The surface of the target that the antibody covers is built mainly from helices, with a short loop and the edge of a strand beside them. It offers greasy and aromatic side chains, several acidic ones, a lysine, and a scatter of polar groups and histidines. The target is a type II toxin-antitoxin system toxin of the RelE/ParE family, from Flavobacteriales. Every structure and every outcome here is computed, not measured.

Target sequence: MTYNLVILPQAQDEIHKAFEYYQHLSASALTNFDKQLEQVYHNLETNPFYQIRYKHLRAIPFKSFPFLVFFDVDQENYIIYIYSLFHTSQDPSKYPIR

The binder is an antibody Fv with a heavy and a light chain, and its residues are numbered sequentially along each chain. Each design is made from the best one so far, called the template. The first template is the starting antibody, for which the modelling gives no reliable placement on the target, so its contacts cannot be read.

Starting design: VH: QVQLEQSGAEVKKPGSSVKVSCKASGPISRSDYLSWVRQAPGQGLEWMGRIIPTFGTTNYAQKFQGRVTFTADKSTATSYMELRSLKSEDTAVYYCARFVFGDDFIGMDVWGLGTTVTVSS VL: DIVMTQSPLSLPVIPGEPASISCRSSQSLLDSDGKNYLDWYLQKPGQSPQLLIYLASNRASGVPDRFSGSGSGTDFTLTISRVEAEDVGVYYCLQNVYLSLSTFGGGTKLEIK

The predicted pose of the binder on its target:
Amino acid sequence: MTYNLVILPQAQDEIHKAFEYYQHLSASALTNFDKQLEQVYHNLETNPFYQIRYKHLRAIPFKSFPFLVFFDVDQENYIIYIYSLFHTSQDPSKYPIR
Amino acid sequence: QVQLEQSGAEVKKPGSSVKVSCKASGPISRSDYLSWVRQAPGQGLEWMGRIIPTFGTTNYAQKFQGRVTFTADKSTATSYMELRSLKSEDTAVYYCARFVFGDDFIGMDVWGLGTTVTVSS
Amino acid sequence: DIVMTQSPLSLPVIPGEPASISCRSSQSLLDSDGKNYLDWYLQKPGQSPQLLIYLASNRASGVPDRFSGSGSGTDFTLTISRVEAEDVGVYYCLQNVYLSLSTFGGGTKLEIK
């Protein structure tokens, strides 16, 4: 069984800002960022039960970029809610709430 | 096998606006970029900018900054280019063209047929 | 902005003979991934542009073997090994090294003569 992803508004905004940032750096920077994002989505769709890292949220890191993806799993409906694309240089006090 | 269907020819007066549509024949993803390119009569191709339709992220060539707006409606797979404050120099064929970024990058492999915009008094 | 300069502006050729078109950029198009973000397009009379070559040297689907691209960094060449009548049109190079800004060359008109 695979899960369906729902990207919540805060995560949408953060992903858009990352795309804006990397497309100004170079074609390869954007390509590599999106490749990592797709790998994260694939991993979540196939096995989302990563360790809970903050309150009820689980997290999965990017391999080559300084980001964590915070998410929650609705196991009953096979839905993953992506709360944030969090830049790991930020203070943990800014982790998404709820 | 995506196809791009553009809206029909337009005749406009100086000072007015034009909005050209570009509809994709299939679903679009975050990997799809849509470029807008124009060609004045007897002239070369001129890149106007691009949009990532799924995010609405836009980049405009400096020449058009402030006069052009790209938008997209994901529910209809249709993107729009609006050019304001038209001048006779804006008479051209306006193309939309798609490419996919990432490991599958191929360049602009799908082009619309073009929309002729004529600006005359 | 990256300036793209094509030469020649016009290229008359005899069918069956080779042709070469040059494209030079004001900055390197070679990215850190080892790829050159330079495309070649052909616009046949009365048609939309069509992709011929991407990433400097890769032929797009359906493009005949007689078309080849070469070069790296700032200097690129499109070569047609044997020109055919259907190859007439205007050839454009395009840089995509920064996805936020693309630049076409001025074009090279290929004519049969």
């Amino acid at each position: 069984m695979t899960y369906n992803l729902v990207i919540l508004p805060q995560a949408q905004d953060e992903i858009h800002k990352a795309f804006e940032y990397y497309q100004h750096l170079s074609a390869s920077a954007l390509t590599n960022f999106d490749k990592q994002l797709e790998q994260v989505y694939h991993n979540l769709e196939t096995n989302p039960f990563y360790q809970i890292r903050y309150k009820h949220l689980r997290a999965i890191p990017f391999k080559s970029f300084p980001f964590l993806v915070f998410f929650d799993v609705d196991q009953e409906n096979y839905i993953i809610y992506i709360y944030s694309l969090f830049h790991t240089s930020q203070d943990p006090s800014k982790y998404p709430i709820r | 096998q995506v196809q791009l269907e553009q809206s029909g020819a337009e005749v406009k007066k100086p000072g007015s606006s034009v909005k050209v549509s570009c509809k994709a024949s299939g679903p679009i993803s975050r990997s799809d970029y849509l470029s807008w390119v124009r060609q004045a009569p007897g002239q070369g191709l001129e890149w106007m900018g691009r949009i990532i339709p799924t995010f609405g992220t836009t980049n405009y060539a400096q020449k058009f900054q402030g006069r052009v707006t790209f938008t997209a409606d994901k529910s209809t797979a249709t993107s729009y280019m609006e050019l304001r404050s038209l001048k006779s120099e804006d008479t051209a064929v306006y193309y939309c063209a798609r490419f996919v970024f990432g490991d599958d990058f191929i360049g602009m492999d799908v082009w619309g047929l073009g929309t002729t915009v004529t600006v005359s008094s | 902005d990256i300036v793209m300069t094509q030469s020649p502006l016009s290229l008359p050729v005899i069918p069956g003979e080779p042709a070469s078109i040059s494209c030079r950029s004001s900055q390197s198009l070679l990215d850190s991934d080892g790829k050159n973000y330079l495309d070649w397009y052909l616009q046949k009379p009365g048609q939309s542009p069509q992709l011929l070559i991407y990433l400097a040297s890769n032929r797009a689907s359906g493009v005949p073997d007689r078309f080849s691209g070469s070069g790296s960094g700032t200097d690129f060449t499109l070569t047609i090994s044997r020109v055919e009548a259907e190859d007439v049109g205007v050839y454009y190079c395009l840089q995509n090294v920064y996805l936020s800004l693309s630049t076409f060359g001025g074009g090279t008109k290929l004519e049969i003569k």

The first design changes two neighbors in the first light-chain loop, CDR-L1: asparagine in place of light Asp31 and phenylalanine in place of light Ser32. Predicted binding is reduced, and the template stays. The pair removes a negative charge and swaps a small polar side chain for a large aromatic one. With no dependable pose before or after, the contacts cannot say which change matters.

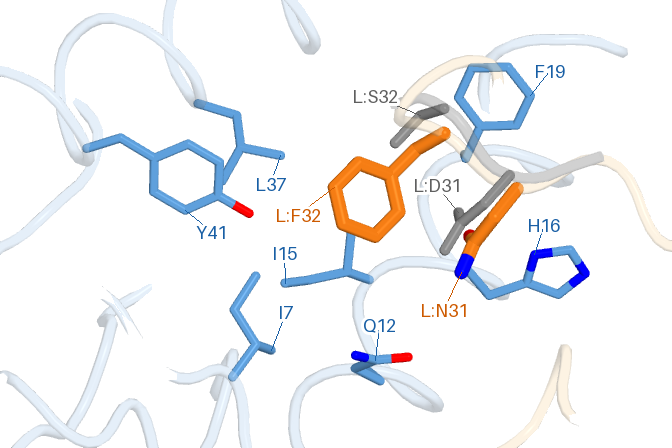
Light Asp31 to asparagine and light Ser32 to phenylalanine, near target Ile7, Gln12, Ile15, His16, Phe19, Leu37 and Tyr41, with the old side chains gray, the new ones orange, the target's residues blue, and the old binder laid onto the new pose. The close-ups each come from a single predicted structure, whose polar contacts are dashed; the text counts only contacts that most of the models share.

The next design turns to CDR-H1 of the heavy chain, with leucine in place of heavy Arg30 and asparagine in place of heavy Ser31. Its predicted affinity is lower than the template's, which is kept. Leucine gives up arginine's positive charge, while asparagine stays polar and is only a little larger than serine. The placement remains uncertain, so the cause stays open.

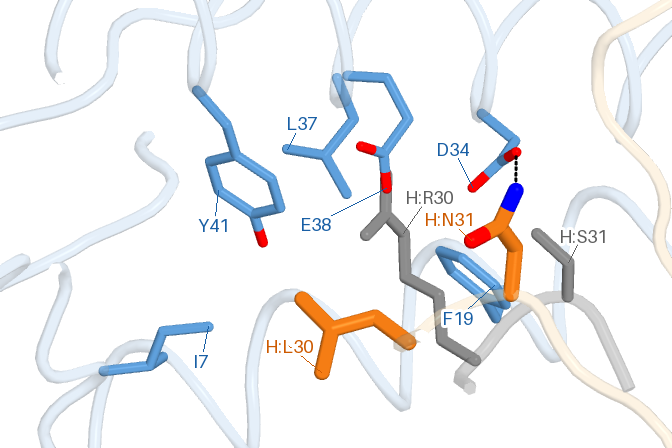
Heavy Arg30 to leucine and heavy Ser31 to asparagine, near target Ile7, Phe19, Asp34, Leu37, Glu38 and Tyr41.

Two heavy-chain loops change together in the following design: methionine in place of heavy Phe55 in CDR-H2, and tryptophan in place of heavy Asp103 in CDR-H3. The combination is computed to be unfavorable, and the template is unchanged. One substitution trades an aromatic ring for a flexible chain; the other trades an acid for a bulky ring. Neither can be blamed alone, and no trustworthy contacts are available.

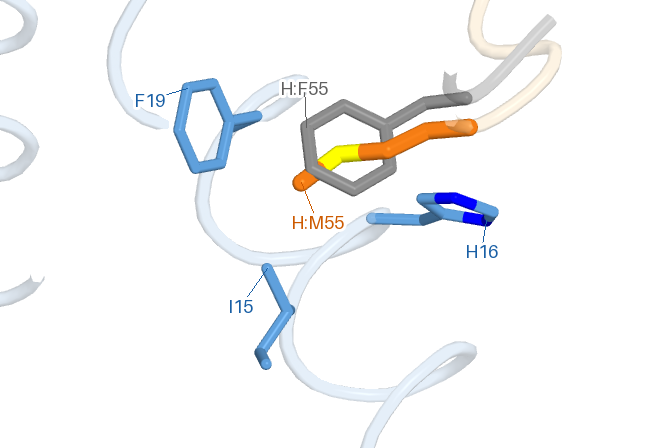
Heavy Phe55 to methionine, near target Ile15, His16 and Phe19.

Serine in place of heavy Thr57 (CDR-H2) is next combined with lysine in place of heavy Phe101 (CDR-H3). Predicted binding is weaker, so the template carries on. Threonine to serine is a small trim, whereas phenylalanine to lysine replaces a greasy ring with a charge. The second looks the more disruptive on chemistry alone, but that is an inference the uncertain pose cannot test.

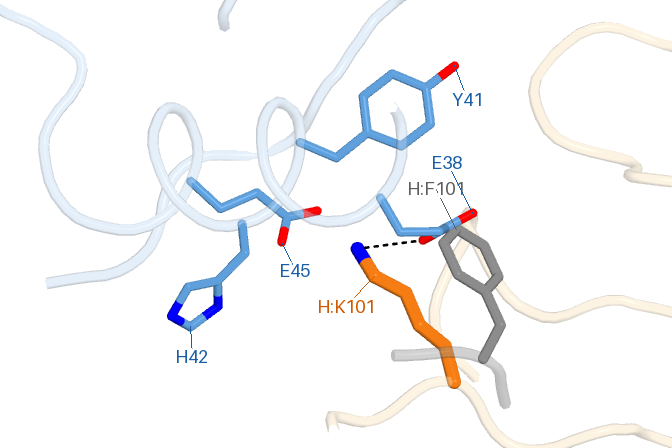
Heavy Phe101 to lysine, near target Glu38, Tyr41, His42 and Glu45, with the old binder laid onto the new pose.

Another design places glutamate at heavy Arg30 in CDR-H1 and asparagine at light Asp33 in CDR-L1. Predicted affinity falls, and the template is retained. The heavy-chain substitution reverses a charge and the light-chain one removes a charge. A reversed charge could plausibly be felt near the target's acidic residues, but the model fixes no contacts to support this.

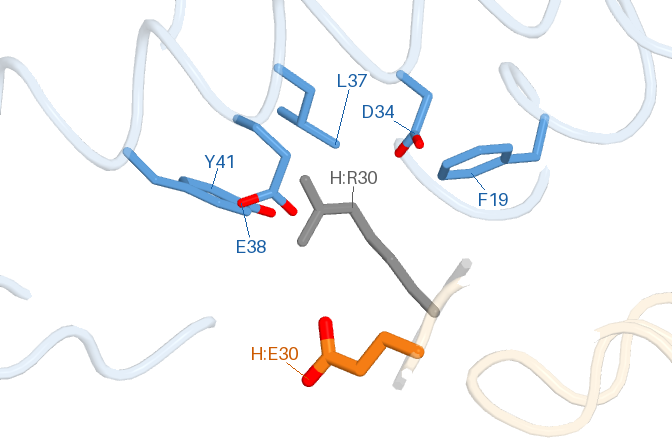
Heavy Arg30 to glutamate, near target Phe19, Asp34, Leu37, Glu38 and Tyr41.

A single substitution follows, aspartate in place of light Tyr37 in CDR-L1. Predicted binding is reduced, this time with only one change to account for it, and the template holds. A large aromatic side chain becomes a small, charged one. Lost nonpolar surface is a reasonable guess at the cause, though there is still no settled pose to confirm it.

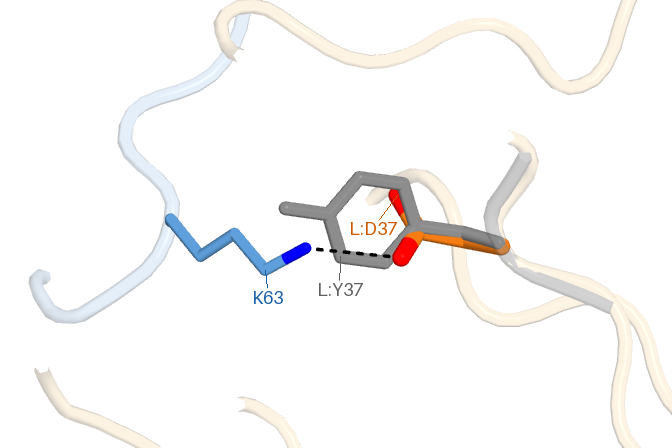
Light Tyr37 to aspartate, near target Lys63, with the old binder laid onto the new pose.

Now arginine takes the place of heavy Ser31 in CDR-H1, and leucine that of heavy Ile52 in CDR-H2. Predicted binding is greatly improved, and this design becomes the template. A dependable pose appears: heavy Arg31 forms a salt bridge with target Asp34 and rests against it, while heavy Leu52 sits against target Phe19. Opposite charges and matched greasy surfaces probably both suit this site, but the two substitutions are not separated.

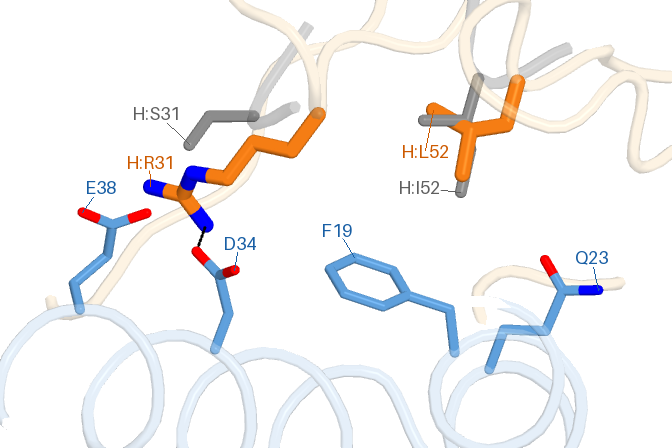
Heavy Ser31 to arginine and heavy Ile52 to leucine, near target Phe19, Gln23, Asp34 and Glu38.

The same two positions change again, to tryptophan at heavy Arg31 and valine at heavy Leu52. Predicted affinity is far lower, and the template stands. The salt bridge to target Asp34 and the packing on target Phe19 can no longer be read, because the pose itself becomes unreliable. Tryptophan cannot replace arginine's charge, and valine is smaller than leucine; either may contribute.

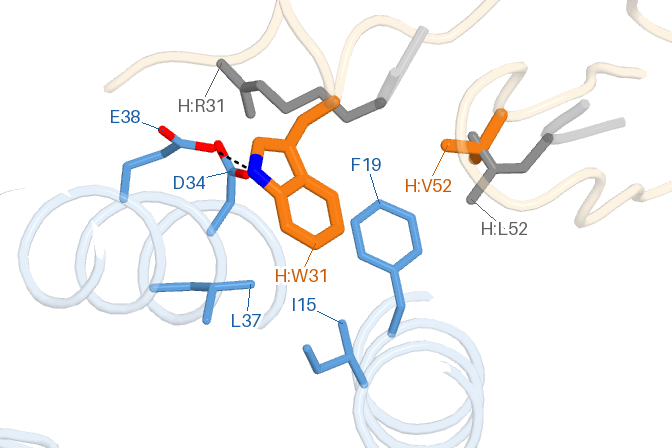
Heavy Arg31 to tryptophan and heavy Leu52 to valine, near target Ile15, Phe19, Asp34, Leu37 and Glu38.

Arginine in place of heavy Phe55, in CDR-H2, is tried alone. It is computed to be strongly unfavorable, and the template remains. In the template, heavy Phe55 lies against target Ile15, His16 and Phe19; with arginine, the reliable pose is lost. A charged side chain is likely a poor match for this largely nonpolar pocket.

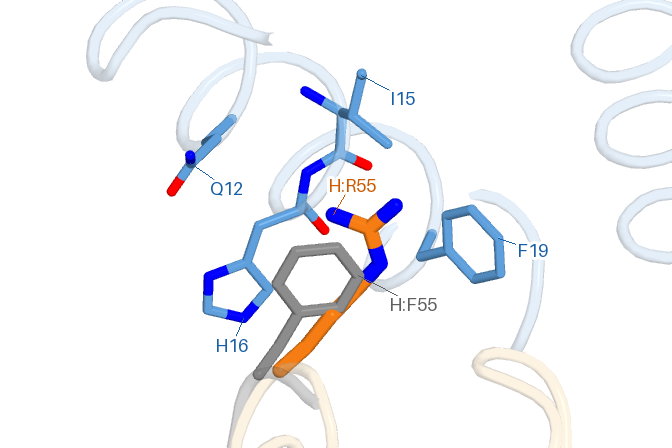
Heavy Phe55 to arginine, near target Gln12, Ile15, His16 and Phe19, with the variant laid onto the earlier design's pose.

On the light chain, serine in place of light Asp31 (CDR-L1) is paired with arginine in place of light Ser100 (CDR-L3). Predicted binding is weaker, and the template is not replaced. Light Asp31 hydrogen-bonds to target Ser26 and Ser28, whereas the serine makes only a faint contact with Ser28. Arginine at light 100 gains a hydrogen bond to target His24, yet a backbone hydrogen bond between light Leu99 and target Gln23 disappears. The shorter serine probably reaches less well, though the pairing leaves this unproven.

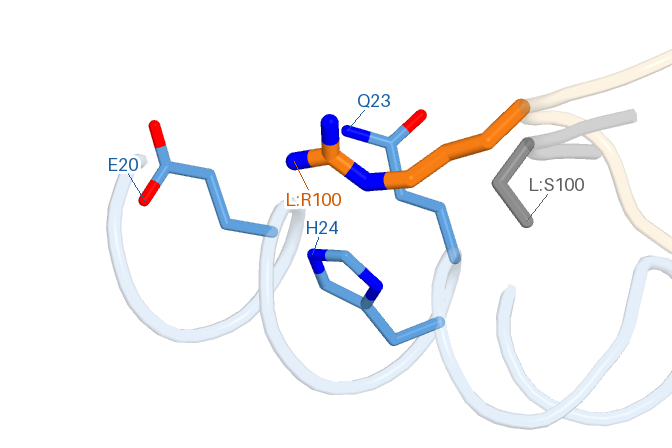
Light Ser100 to arginine, near target Glu20, Gln23 and His24.

Heavy position 55 returns with tyrosine in place of heavy Phe55, again alone. Predicted binding is much stronger, and this design is the new template. The ring keeps its packing on target Ile15, His16 and Phe19, adds Ile7, and gains a hydrogen bond to target Tyr41. Nearby, heavy Arg30 now forms a salt bridge with target Glu45, while a few contacts to target Ser26 and Gln23 are lost. The likely advantage is a ring that also carries a polar group.

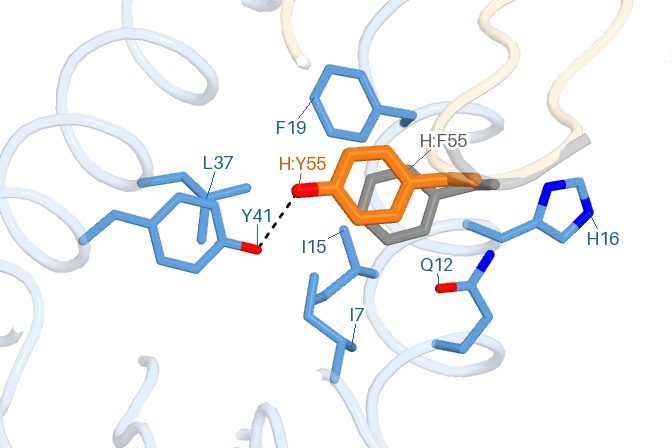
Heavy Phe55 to tyrosine, near target Ile7, Gln12, Ile15, His16, Phe19, Leu37 and Tyr41, with the old binder laid onto the new pose.

Next come histidine in place of light Asp31 (CDR-L1) and glutamine in place of light Tyr98 (CDR-L3). Predicted affinity is lower, and the template is kept. Light Asp31 had hydrogen bonds to target Ser28, both side chain and backbone; histidine only packs there. Light Tyr98 had leaned on target Leu25 and Ser26, and glutamine holds no steady contact. Losing the acid's hydrogen bonds may matter, but the two effects are mixed.

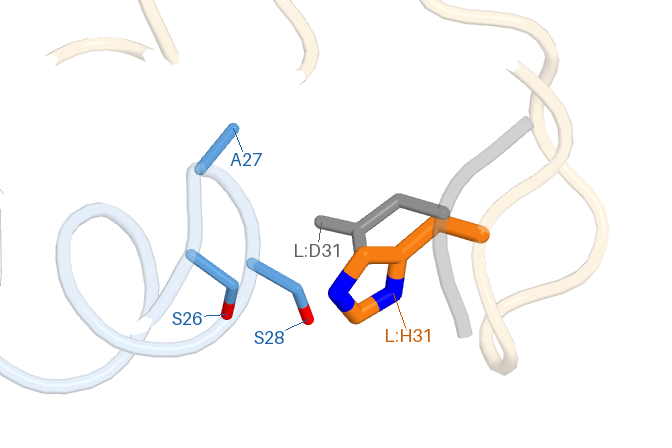
Light Asp31 to histidine, near target Ser26, Ala27 and Ser28.

The CDR-H3 and CDR-L3 loops change together here: isoleucine in place of heavy Phe101 and asparagine in place of light Tyr98. Predicted binding is improved, and the template is updated. Isoleucine keeps the packing on target Leu30 and Thr31 and extends it to Asp34. Asparagine gives up tyrosine's contacts with target Leu25 and Ser26 for a marginal one with Gln23. The gain may come from the heavy chain, although no separate test isolates it.

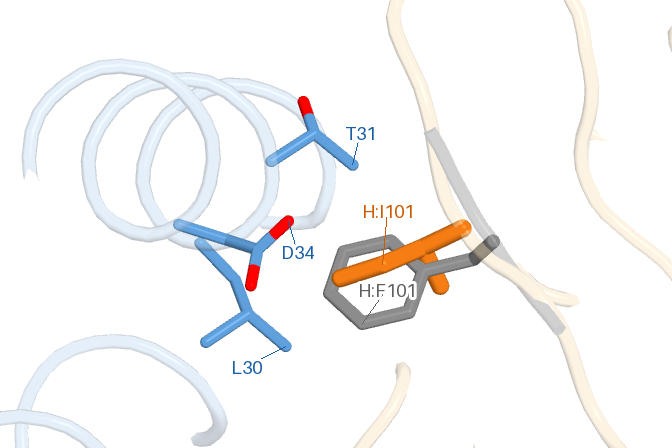
Heavy Phe101 to isoleucine, near target Leu30, Thr31 and Asp34.

Two adjacent CDR-H2 residues are then altered, with asparagine in place of heavy Gly56 and valine in place of heavy Thr57. Predicted binding is essentially unchanged, so the template stays. Heavy Thr57 loses its hydrogen bond to target His16 and its contact with Glu20 on becoming valine, which still packs on His16 and Phe19. Meanwhile the backbones of heavy 55 and 56 gain hydrogen bonds to His16. These gains and losses may roughly cancel.

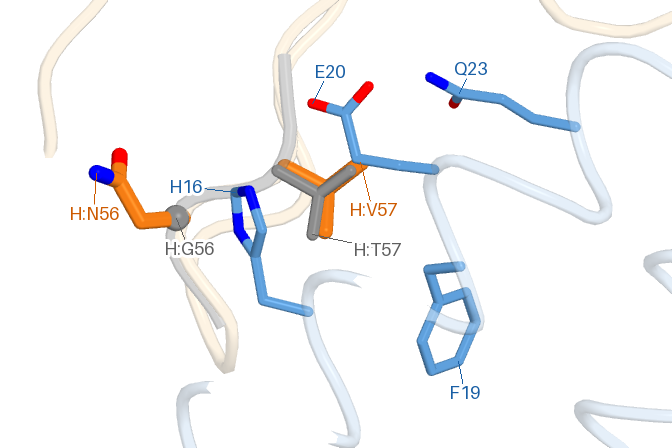
Heavy Gly56 to asparagine and heavy Thr57 to valine, near target His16, Phe19, Glu20 and Gln23.

Serine in place of heavy Thr57 (CDR-H2) comes back, now with glutamine in place of light Ser100 (CDR-L3). Predicted binding is reduced, and the template is retained. The serine hydrogen-bonds to the backbone of target His16 but loses threonine's packing on His16, Phe19 and Glu20. Glutamine still packs on target His24, as serine did. The missing methyl group is a plausible cause, with the light-chain change not excluded.

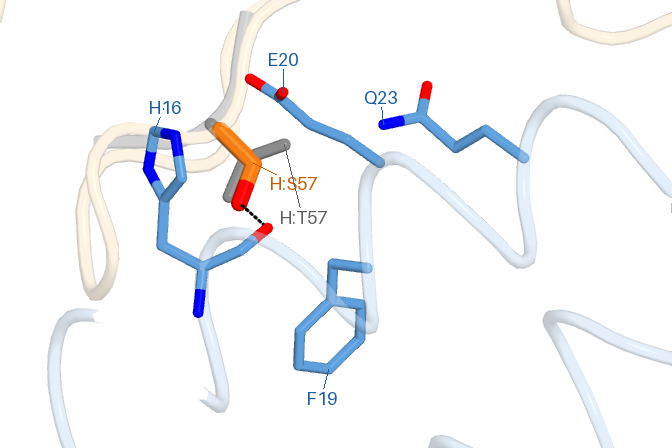
Heavy Thr57 to serine, near target His16, Phe19, Glu20 and Gln23.

Phenylalanine now replaces heavy Tyr55 (CDR-H2), together with glycine in place of light Ser100 (CDR-L3). The pair is computed to be unfavorable, and the template does not change. The phenylalanine keeps the packing and even touches target Gln12, but the hydrogen bond to target Tyr41 goes. At light 100, glycine loses the packing on target His24 and makes a backbone hydrogen bond with Gln23. The lost hydroxyl probably counts, though the glycine may share the blame.

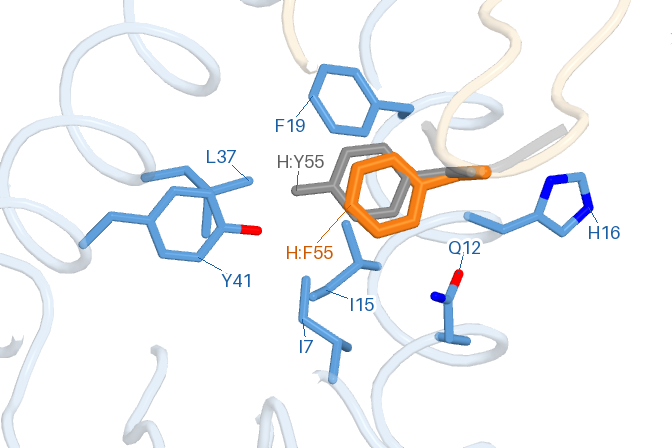
Heavy Tyr55 to phenylalanine, near target Ile7, Gln12, Ile15, His16, Phe19, Leu37 and Tyr41.

Lysine in place of light Asp31, in CDR-L1, is tested by itself. Predicted affinity drops sharply, and the template survives. The hydrogen bonds to target Ser28 are replaced by one to the backbone of Leu25, and in the heavy chain Tyr55 and Thr57 lose part of their packing. Reversing the charge here appears to suit the site badly.

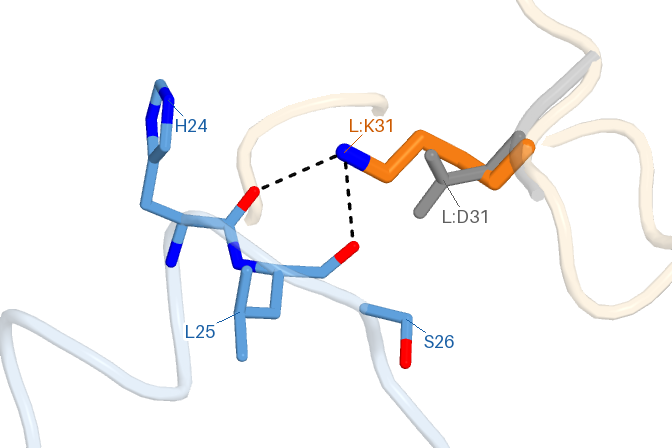
Light Asp31 to lysine, near target His24, Leu25 and Ser26, with the old binder laid onto the new pose.

The best design overall is therefore the template formed when heavy Ile101 and light Asn98 came in. It also carries heavy Arg31, Leu52 and Tyr55, and its predicted binding is far stronger than that of the starting antibody.

Final design: VH: QVQLEQSGAEVKKPGSSVKVSCKASGPISRRDYLSWVRQAPGQGLEWMGRILPTYGTTNYAQKFQGRVTFTADKSTATSYMELRSLKSEDTAVYYCARFVIGDDFIGMDVWGLGTTVTVSS VL: DIVMTQSPLSLPVIPGEPASISCRSSQSLLDSDGKNYLDWYLQKPGQSPQLLIYLASNRASGVPDRFSGSGSGTDFTLTISRVEAEDVGVYYCLQNVNLSLSTFGGGTKLEIK

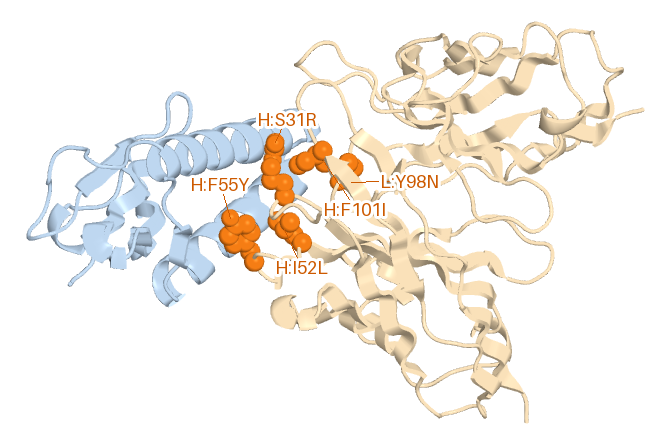
The whole final complex, with the target pale blue, the binder pale orange, and the side chains that differ from the start shown as orange spheres.

The predictions favor a binder that meets this target mainly through its heavy chain. Heavy 55 gives the clearest lesson: it wants an aromatic ring with a hydroxyl, set among target Ile7, Ile15, His16 and Phe19 and hydrogen-bonded to Tyr41. Arginine there is strongly disfavored, and phenylalanine is predicted to be weaker than tyrosine. Heavy 30 and 31 appear to want positive charge, facing target Asp34, Glu38 and Glu45, although most of their substitutions came in pairs. Leucine at heavy 52 fits against target Phe19, and heavy 101 seems to prefer a nonpolar side chain such as isoleucine over lysine, again on paired evidence. Threonine at heavy 57 looks better than serine, while valine with a neighboring asparagine is predicted to do about as well. Heavy Asp103, in a salt bridge with target Lys35, is best left acidic.

On the light chain, Asp31 is the residue to protect: lysine alone is strongly unfavorable in the predictions, and asparagine, serine and histidine each appeared in weaker pairs. Tyr37, which packs on target Ala27, should not become an acid. Light 98 seems to tolerate losing its tyrosine, at least alongside heavy Ile101. At light 100, arginine, glutamine and glycine all came in weaker designs, but always with another change, so keeping serine is the cautious choice.